Designing a minibinder against a phosphopantetheine-binding protein

A serine at the start of a helix, flanked by an aspartate and a leucine, is the landmark of this site. It belongs to our target, a phosphopantetheine-binding protein from Xanthomonadaceae.

Target sequence: MSEDIGTIINSFIANYAGVPAESLADPDVRLDSLNIDSLGVVELLFDIEEKYAVHIDDPLQLKDLTLQELHAMVAELIERKAAEIPPAETIASAVSAGTAPAQV

Starting minibinder, 77 residues: SNENYSEEEIEAMIQEALAEGPDDPELRALMREILRVAKGMGPRNARLMIRTVKKFPGLYEFLIMVLQDAKKAAAAQ

The two are predicted to dock like this:
Amino acid sequence: MSEDIGTIINSFIANYAGVPAESLADPDVRLDSLNIDSLGVVELLFDIEEKYAVHIDDPLQLKDLTLQELHAMVAELIERKAAEIPPAETIASAVSAGTAPAQV
Amino acid sequence: SNENYSEEEIEAMIQEALAEGPDDPELRALMREILRVAKGMGPRNARLMIRTVKKFPGLYEFLIMVLQDAKKAAAAQ
């Protein structure tokens, strides 16, 4: 979208893993190789969900990913969310501007 | 909003999460223990754990990991 998703996500990871952001430059680093426990995984998940208004249903999946895979997953979730979000006036035509035929 | 919840509000949120939790008594006991430990770690961790148990109430293995890690964090204090 407009921000560098990888940079933002890496800042969350650096904070919860207690590492400098420079140590996250290698996109092949796996989350399960970092000193991040289940509490940090949950905080990371909630920060991503809150920042981008997306849903992540499987916290264990996050630990299996590399940084590159995590960034790509979040980018895909954001694109799917953007495709679903109706503009209040325009897409409402399928629901409200179409005016339910069942009106009394 | 910001992190301005009082201890009374945190306790009420805990009781709500326990009351609306799964019917499975083993999962309920696990949720109760997680929340008890997290409350002793402070209001930020209590809120974090309340959100966690409400979002993943059926993920037994993940909740066990959360409990173990919460106990480690509490013991380090």
């Amino acid at each position: 979208m407009s921000e560098d998703i990888g940079t933002i996500i890496n800042s969350f990871i650096a904070n919860y893993a207690g590492v400098p952001a420079e140590s996250l430059a290698d996109p092949d680093v796996r989350l399960d190789s970092l000193n991040i426990d289940s509490l940090g995984v949950v905080e990371l998940l909630f920060d991503i969900e809150e920042k981008y208004a997306v849903h992540i249903d499987d916290p264990l999946q996050l630990k299996d990913l590399t940084l590159q895979e995590l960034h790509a997953m979040v980018a895909e979730l954001i694109e799917r969310k953007a495709a679903e979000i109706p503009p209040a006036e325009t897409i409402a035509s399928a629901v409200s501007a179409g005016t339910a035929p069942a009106q009394v | 909003s910001n992190e301005n919840y009082s201890e009374e509000e945190i306790e009420a949120m805990i009781q709500e999460a326990l009351a609306e939790g799964p019917d499975d008594p083993e999962l309920r006991a696990l949720m109760r223990e997680i929340l008890r430990v997290a409350k002793g770690m402070g209001p930020r961790n209590a809120r974090l754990m309340i959100r966690t148990v409400k979002k993943f109430p059926g993920l037994y293995e993940f909740l066990i990991m959360v409990l173990q890690d919460a106990k480690k964090a509490a013991a380090a204090q």

All structures and binding effects here are computed predictions, and none is an experimental finding.

The binder's fourth helix faces that serine, Ser38, while its third lies against the target's Val42, Glu43 and Phe46. Each design makes substitutions in the baseline, the best binder so far, and is compared with it.

1. Q: Is Asp69Met predicted to weaken binding? A: Yes, greatly. In helix 4, the binder's Asp69 hydrogen-bonds to both the side chain and backbone of target Ser38, despite lying near the negative Asp37. Methionine cannot match those bonds, which may be why no reliable bound arrangement emerges. We keep aspartate.

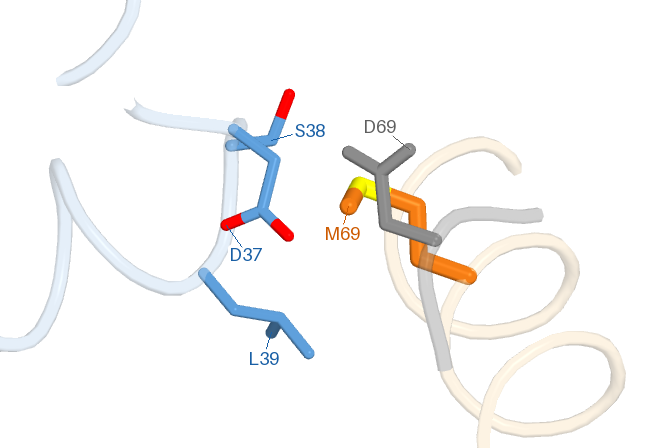
Asp69Met beside target Asp37, Ser38 and Leu39, with the old side chain gray, the new one orange and target residues blue. In every panel, a dashed line is a polar contact in that particular model; a bond that most other predictions lack is treated as absent in the text.

2. Q: Does modelled binding survive Thr52Phe intact? A: No, it weakens sharply, so threonine stays. Either residue touches target Val42 from helix 3. With the ring present, binder Phe62 and Met65 lose their packing and backbone hydrogen bond, respectively, to target Ser38, although Asp69 now rests against it. The extra bulk perhaps shifts the binder.

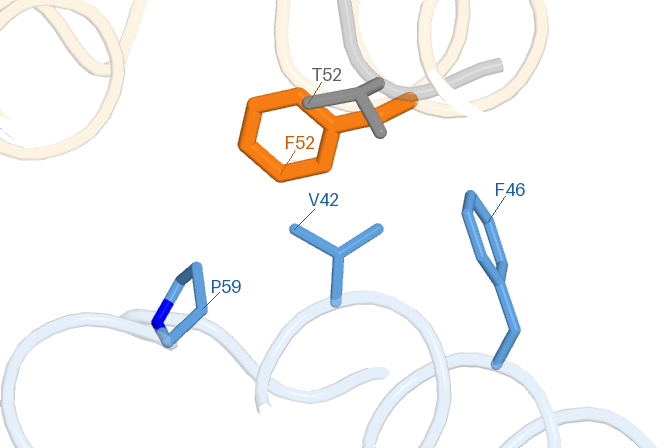
Thr52Phe near target Val42, Phe46 and Pro59.

3. Q: Is Met49Lys expected to bind better than the baseline, worse, or the same? A: Much worse. Binder Met49, in helix 3, lies against target Leu39, and with lysine the complex cannot be placed with confidence. A charge probably suits that oily neighbor poorly, and we retain methionine.

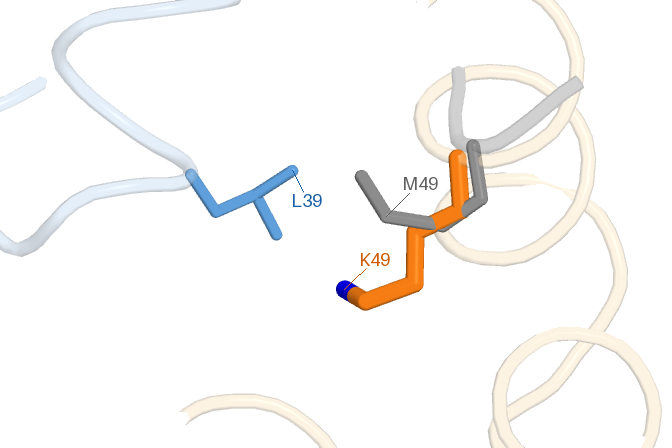
Met49Lys next to target Leu39.

4. Q: Does Phe62Ile reduce the predicted affinity? A: Yes, it does. From helix 4, binder Phe62 spans target Ser38, Val42, Pro59 and Leu60. Isoleucine no longer reaches Ser38, and binder Leu59 loses target Pro59. New contacts from binder Leu48 and Glu61 apparently cannot make up for the missing ring, so Phe62 remains.

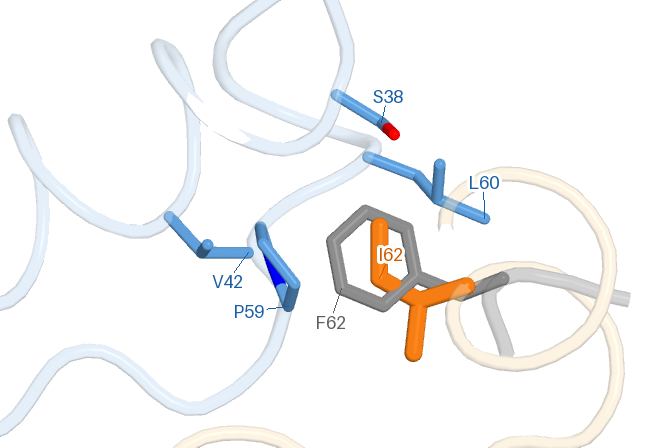
Phe62Ile among target Ser38, Val42, Pro59 and Leu60.

5. Q: Does Phe62Val weaken binding in the model? A: Yes, severely, and it is discarded. Phenylalanine's broad contact gives way to an uncertain placement of the binder. Valine is smaller still than isoleucine, suggesting that this position needs size as well as hydrophobicity.

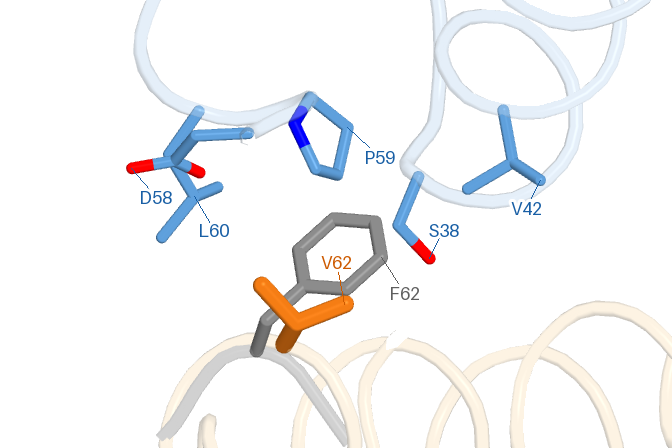
Phe62Val with target Ser38, Val42, Pro59 and Leu60.

6. Q: Does predicted binding survive Tyr60Lys + Val66Ile intact? A: Yes, and it improves, making this the baseline. Both lie in helix 4, where position 60 has no consistent target contact before or after. Val66 meets target Ser38 through a backbone hydrogen bond, whereas the larger isoleucine packs against Ser38 and Leu39. Binder Phe62 loses target Val42. The added packing plausibly helps, but neither substitution is tested alone.

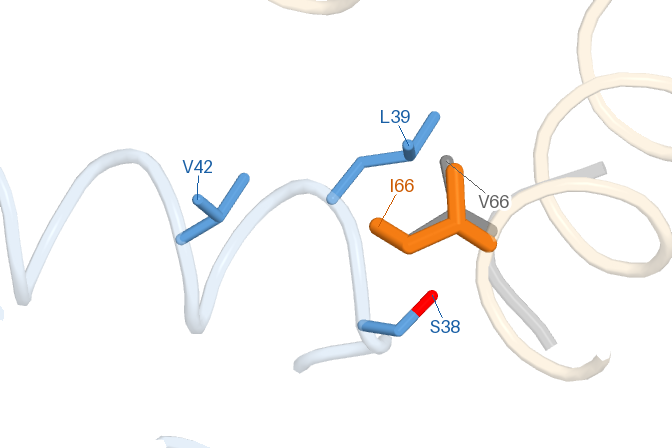
Val66Ile beside target Ser38, Leu39 and Val42.

7. Q: How does Phe56Tyr compare with the baseline in computed binding? A: It is worse, so we keep phenylalanine. This binder loop residue touches target Leu45 and Pro59. Tyrosine preserves that and adds a hydrogen bond to the backbone of target Ile56, but binder Lys55 loses Leu45. Accommodating the hydroxyl may cost more than its bond repays.

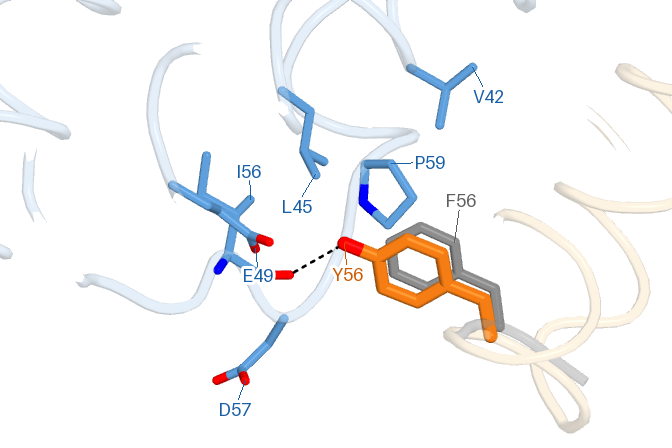
Phe56Tyr near target Leu45, Ile56 and Pro59.

8. Q: Is Phe56Leu + Ile66Leu expected to reduce affinity? A: Yes, substantially, and both are dropped. Binder Leu56 holds target Pro59 but loses Leu45. Binder Leu66 still touches target Ser38 and Leu39, and Phe62 regains Val42. The loop's shorter reach is a likely cause, though the shape change at 66 may contribute.

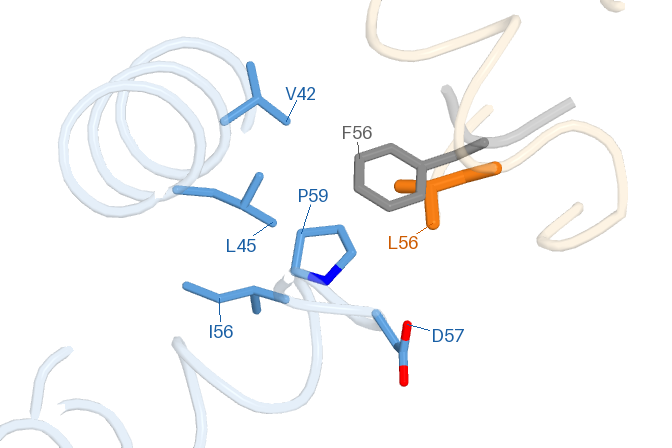
Phe56Leu near target Leu45 and Pro59.

9. Q: Should we expect Asp69His to weaken binding? A: Yes, by a wide margin. Histidine removes the clash of charges with target Asp37, hydrogen-bonds to it and touches Leu39. However, aspartate's hydrogen bonds to target Ser38 disappear, as does the one from binder Met65. Bonding to the serine seems to matter more than relieving the repulsion, and Asp69 stays.

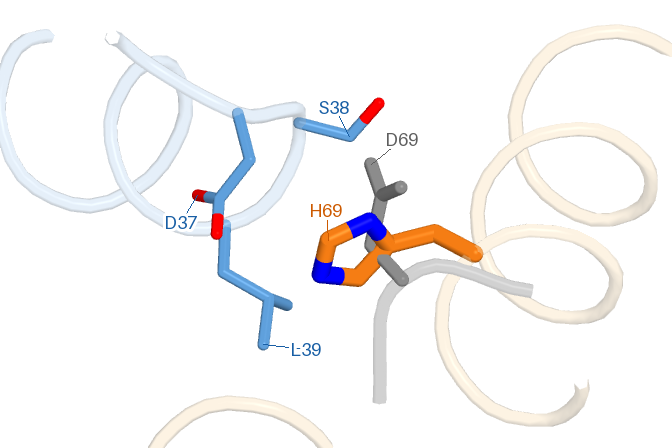
Asp69His beside target Asp37, Ser38 and Leu39.

10. Q: Does computed binding come through Met65Glu + Ile66Met intact? A: No, it weakens, and neither is kept. In helix 4, Glu65 forms a salt bridge with target Lys63 but gives up methionine's contacts with Ser38 and Leu60. Binder Met66 keeps target Leu39 and loses Ser38. The new ion pair may be poor compensation, though we cannot divide the blame.

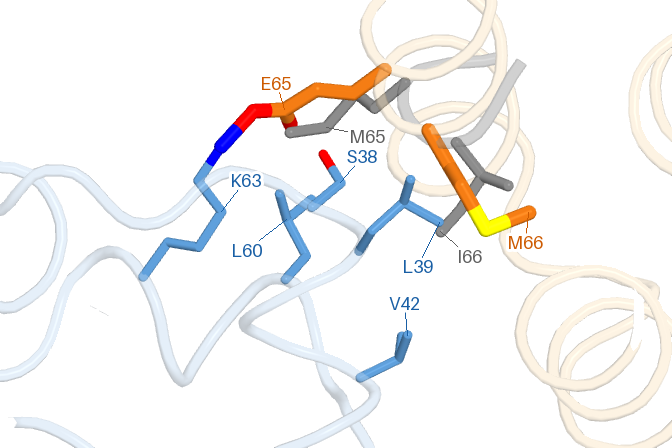
Met65Glu + Ile66Met with target Ser38, Leu39, Leu60 and Lys63.

11. Q: Is Leu48Tyr predicted to be better, worse, or the same at binding? A: Worse, so leucine remains. In helix 3, Leu48 touches target Val42, Glu43 and Phe46. Tyrosine loses Val42, and the salt bridge from binder Arg44 to target Glu43 breaks. The larger ring may fit awkwardly here.

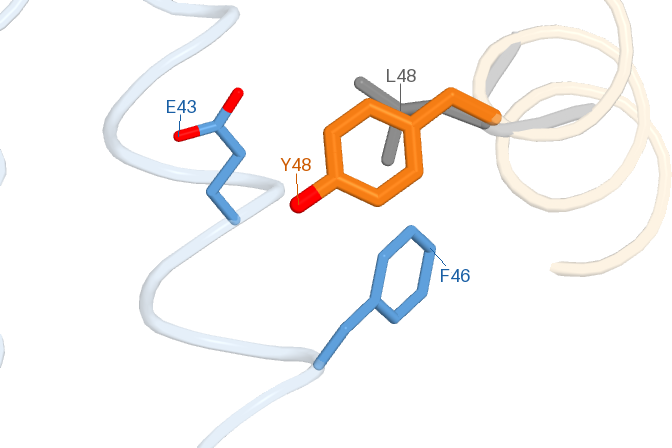
Leu48Tyr near target Glu43 and Phe46, with the old binder laid onto the new pose.

12. Q: Does Arg51Tyr lower the modelled affinity? A: Yes, greatly. Binder Arg51, in helix 3, lies against target Phe46 and pairs with Glu50. Tyrosine retains Phe46, reaches Val42 and hydrogen-bonds to Glu49, but the salt bridge is gone and binder Lys55 loses Phe46. This acidic edge appears to prefer a positive charge, and we keep arginine.

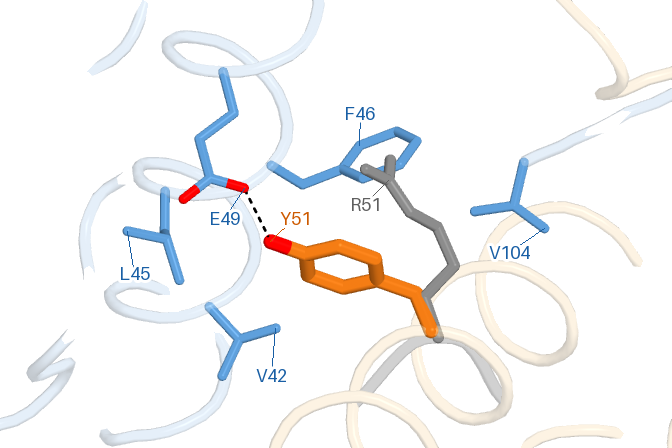
Arg51Tyr near target Val42, Phe46 and Glu49, with the old binder laid onto the new pose.

13. Q: Is Ala70Leu predicted to weaken binding? A: No, it strengthens it and joins the baseline. Alanine, in helix 4, only grazes target Leu39, whereas leucine is long enough to settle against it. Binder Lys55 also gains a hydrogen bond to the backbone of target Ile56. Covering more of the hydrophobic Leu39 probably explains the gain.

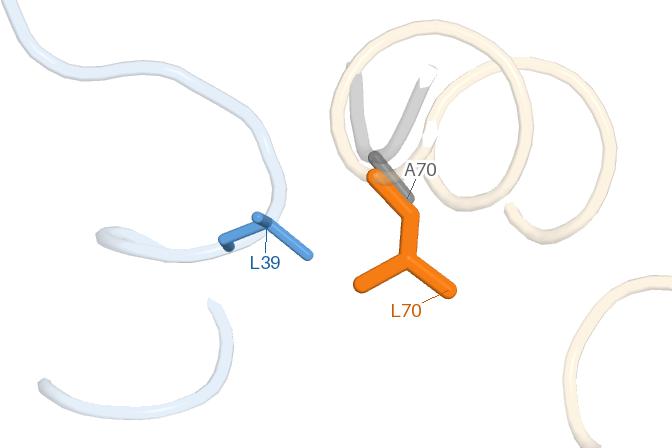
Ala70Leu next to target Leu39.

14. Q: Does modelled binding withstand Arg44Ala + Leu70Asp? A: No, it weakens drastically, and the pair is set aside. No dependable complex emerges. Alanine cannot form the salt bridge from helix 3 to target Glu43, and aspartate puts a charge where leucine covers target Leu39. Either could be responsible.

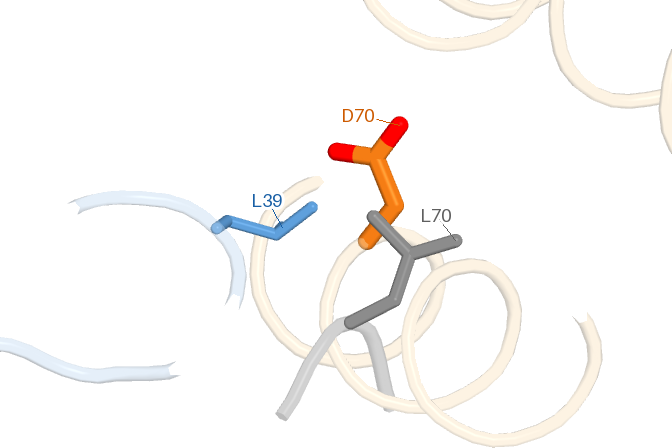
Leu70Asp next to target Leu39.

15. Q: Where does Phe62Met + Asp69Ala stand against the baseline in predicted binding? A: Far below it, so neither is adopted. Binder Met62 keeps target Pro59 and Leu60 but loses Ser38. Binder Ala69 touches target Asp37 and Leu39 without bonding to Ser38, and Met65's backbone bond to that serine also goes. Both changes loosen contact with Ser38, so both may contribute.

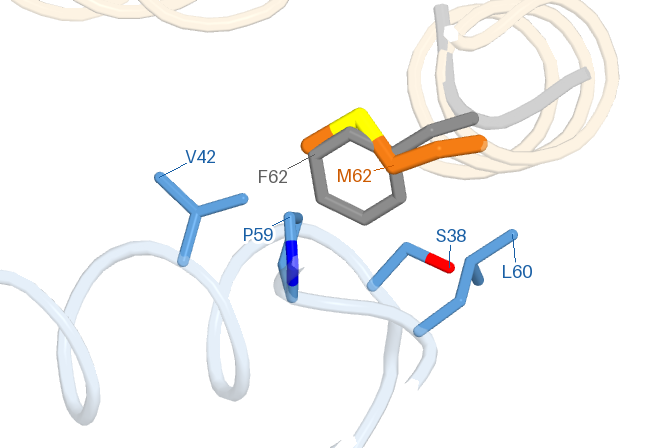
Phe62Met among target Ser38, Val42, Pro59 and Leu60.

16. Q: Does Lys55Met + Leu70Lys reduce the computed affinity? A: Yes, steeply, and no trustworthy arrangement is found. In helix 3, binder Lys55 lies across target Leu45 and Phe46, pairs with Glu49, and hydrogen-bonds to His55 and the Ile56 backbone. Methionine lacks the charged tip for those polar links, while Lys70 brings a charge toward target Leu39. We cannot separate the effects, and keep neither.

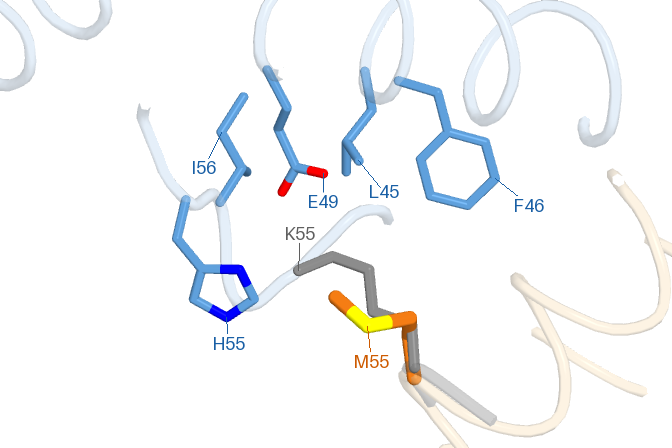
Lys55Met near target Leu45, Phe46, Glu49, His55 and Ile56.

17. Q: Is Asp69Leu + Leu70Met expected to weaken binding? A: Yes, greatly, leaving the baseline unchanged. Binder Leu69 touches target Ser38 but cannot reproduce aspartate's hydrogen bonds, and Met65 loses its own. Binder Met70 fails to hold target Leu39. The lost bonds fit the pattern at position 69, although this design cannot isolate their effect.

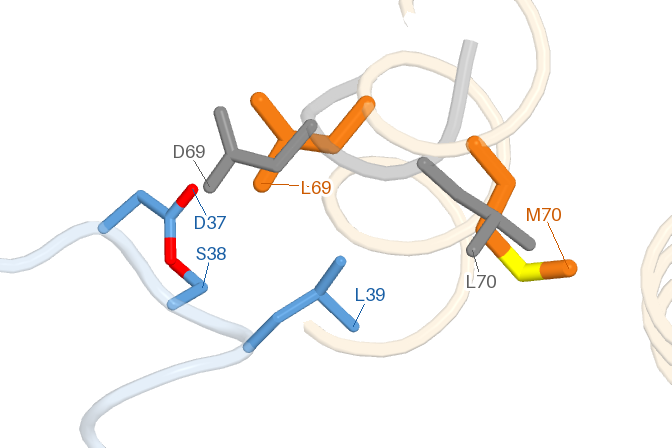
Asp69Leu + Leu70Met beside target Asp37, Ser38 and Leu39.

The best binder is design 13, carrying Tyr60Lys + Val66Ile + Ala70Leu. It is predicted to bind far better than the start, with a confidently modelled interface.

Final sequence: SNENYSEEEIEAMIQEALAEGPDDPELRALMREILRVAKGMGPRNARLMIRTVKKFPGLKEFLIMILQDLKKAAAAQ

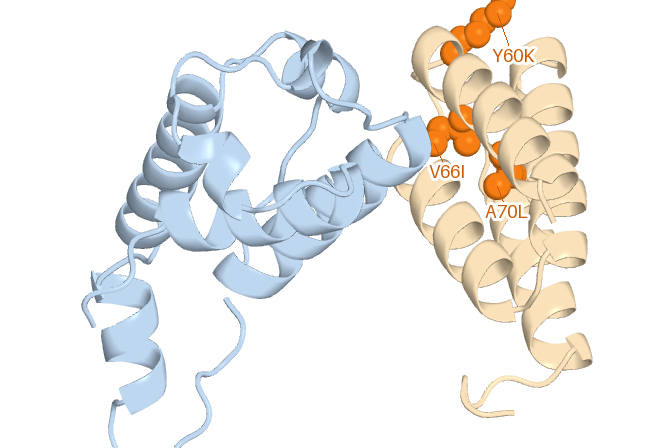
The whole final complex, with the target pale blue, the binder pale orange and side chains that differ from the start as orange spheres.

So what does this target want? The predictions favor an aspartate at binder position 69, hydrogen-bonded to target Ser38 and supported by Met65. Around target Leu39 they favor hydrophobic side chains: Met49, Leu70 and Ile66, though the last arrives together with Lys60. They also favor phenylalanines at binder positions 56 and 62, flanking target Pro59.

Along helix 3, the predictions favor the modestly sized Leu48 and Thr52, with Arg44, Arg51 and Lys55 facing target Glu43, Glu50 and Glu49, respectively. Of those positive residues, only Arg51 is tested alone.

They argue against charges beside target Leu39 at binder positions 49 and probably 70, aromatic rings at 48, 51 or 52, smaller side chains at 62, and trading the hydrogen bonds to target Ser38 for new polar contacts nearby.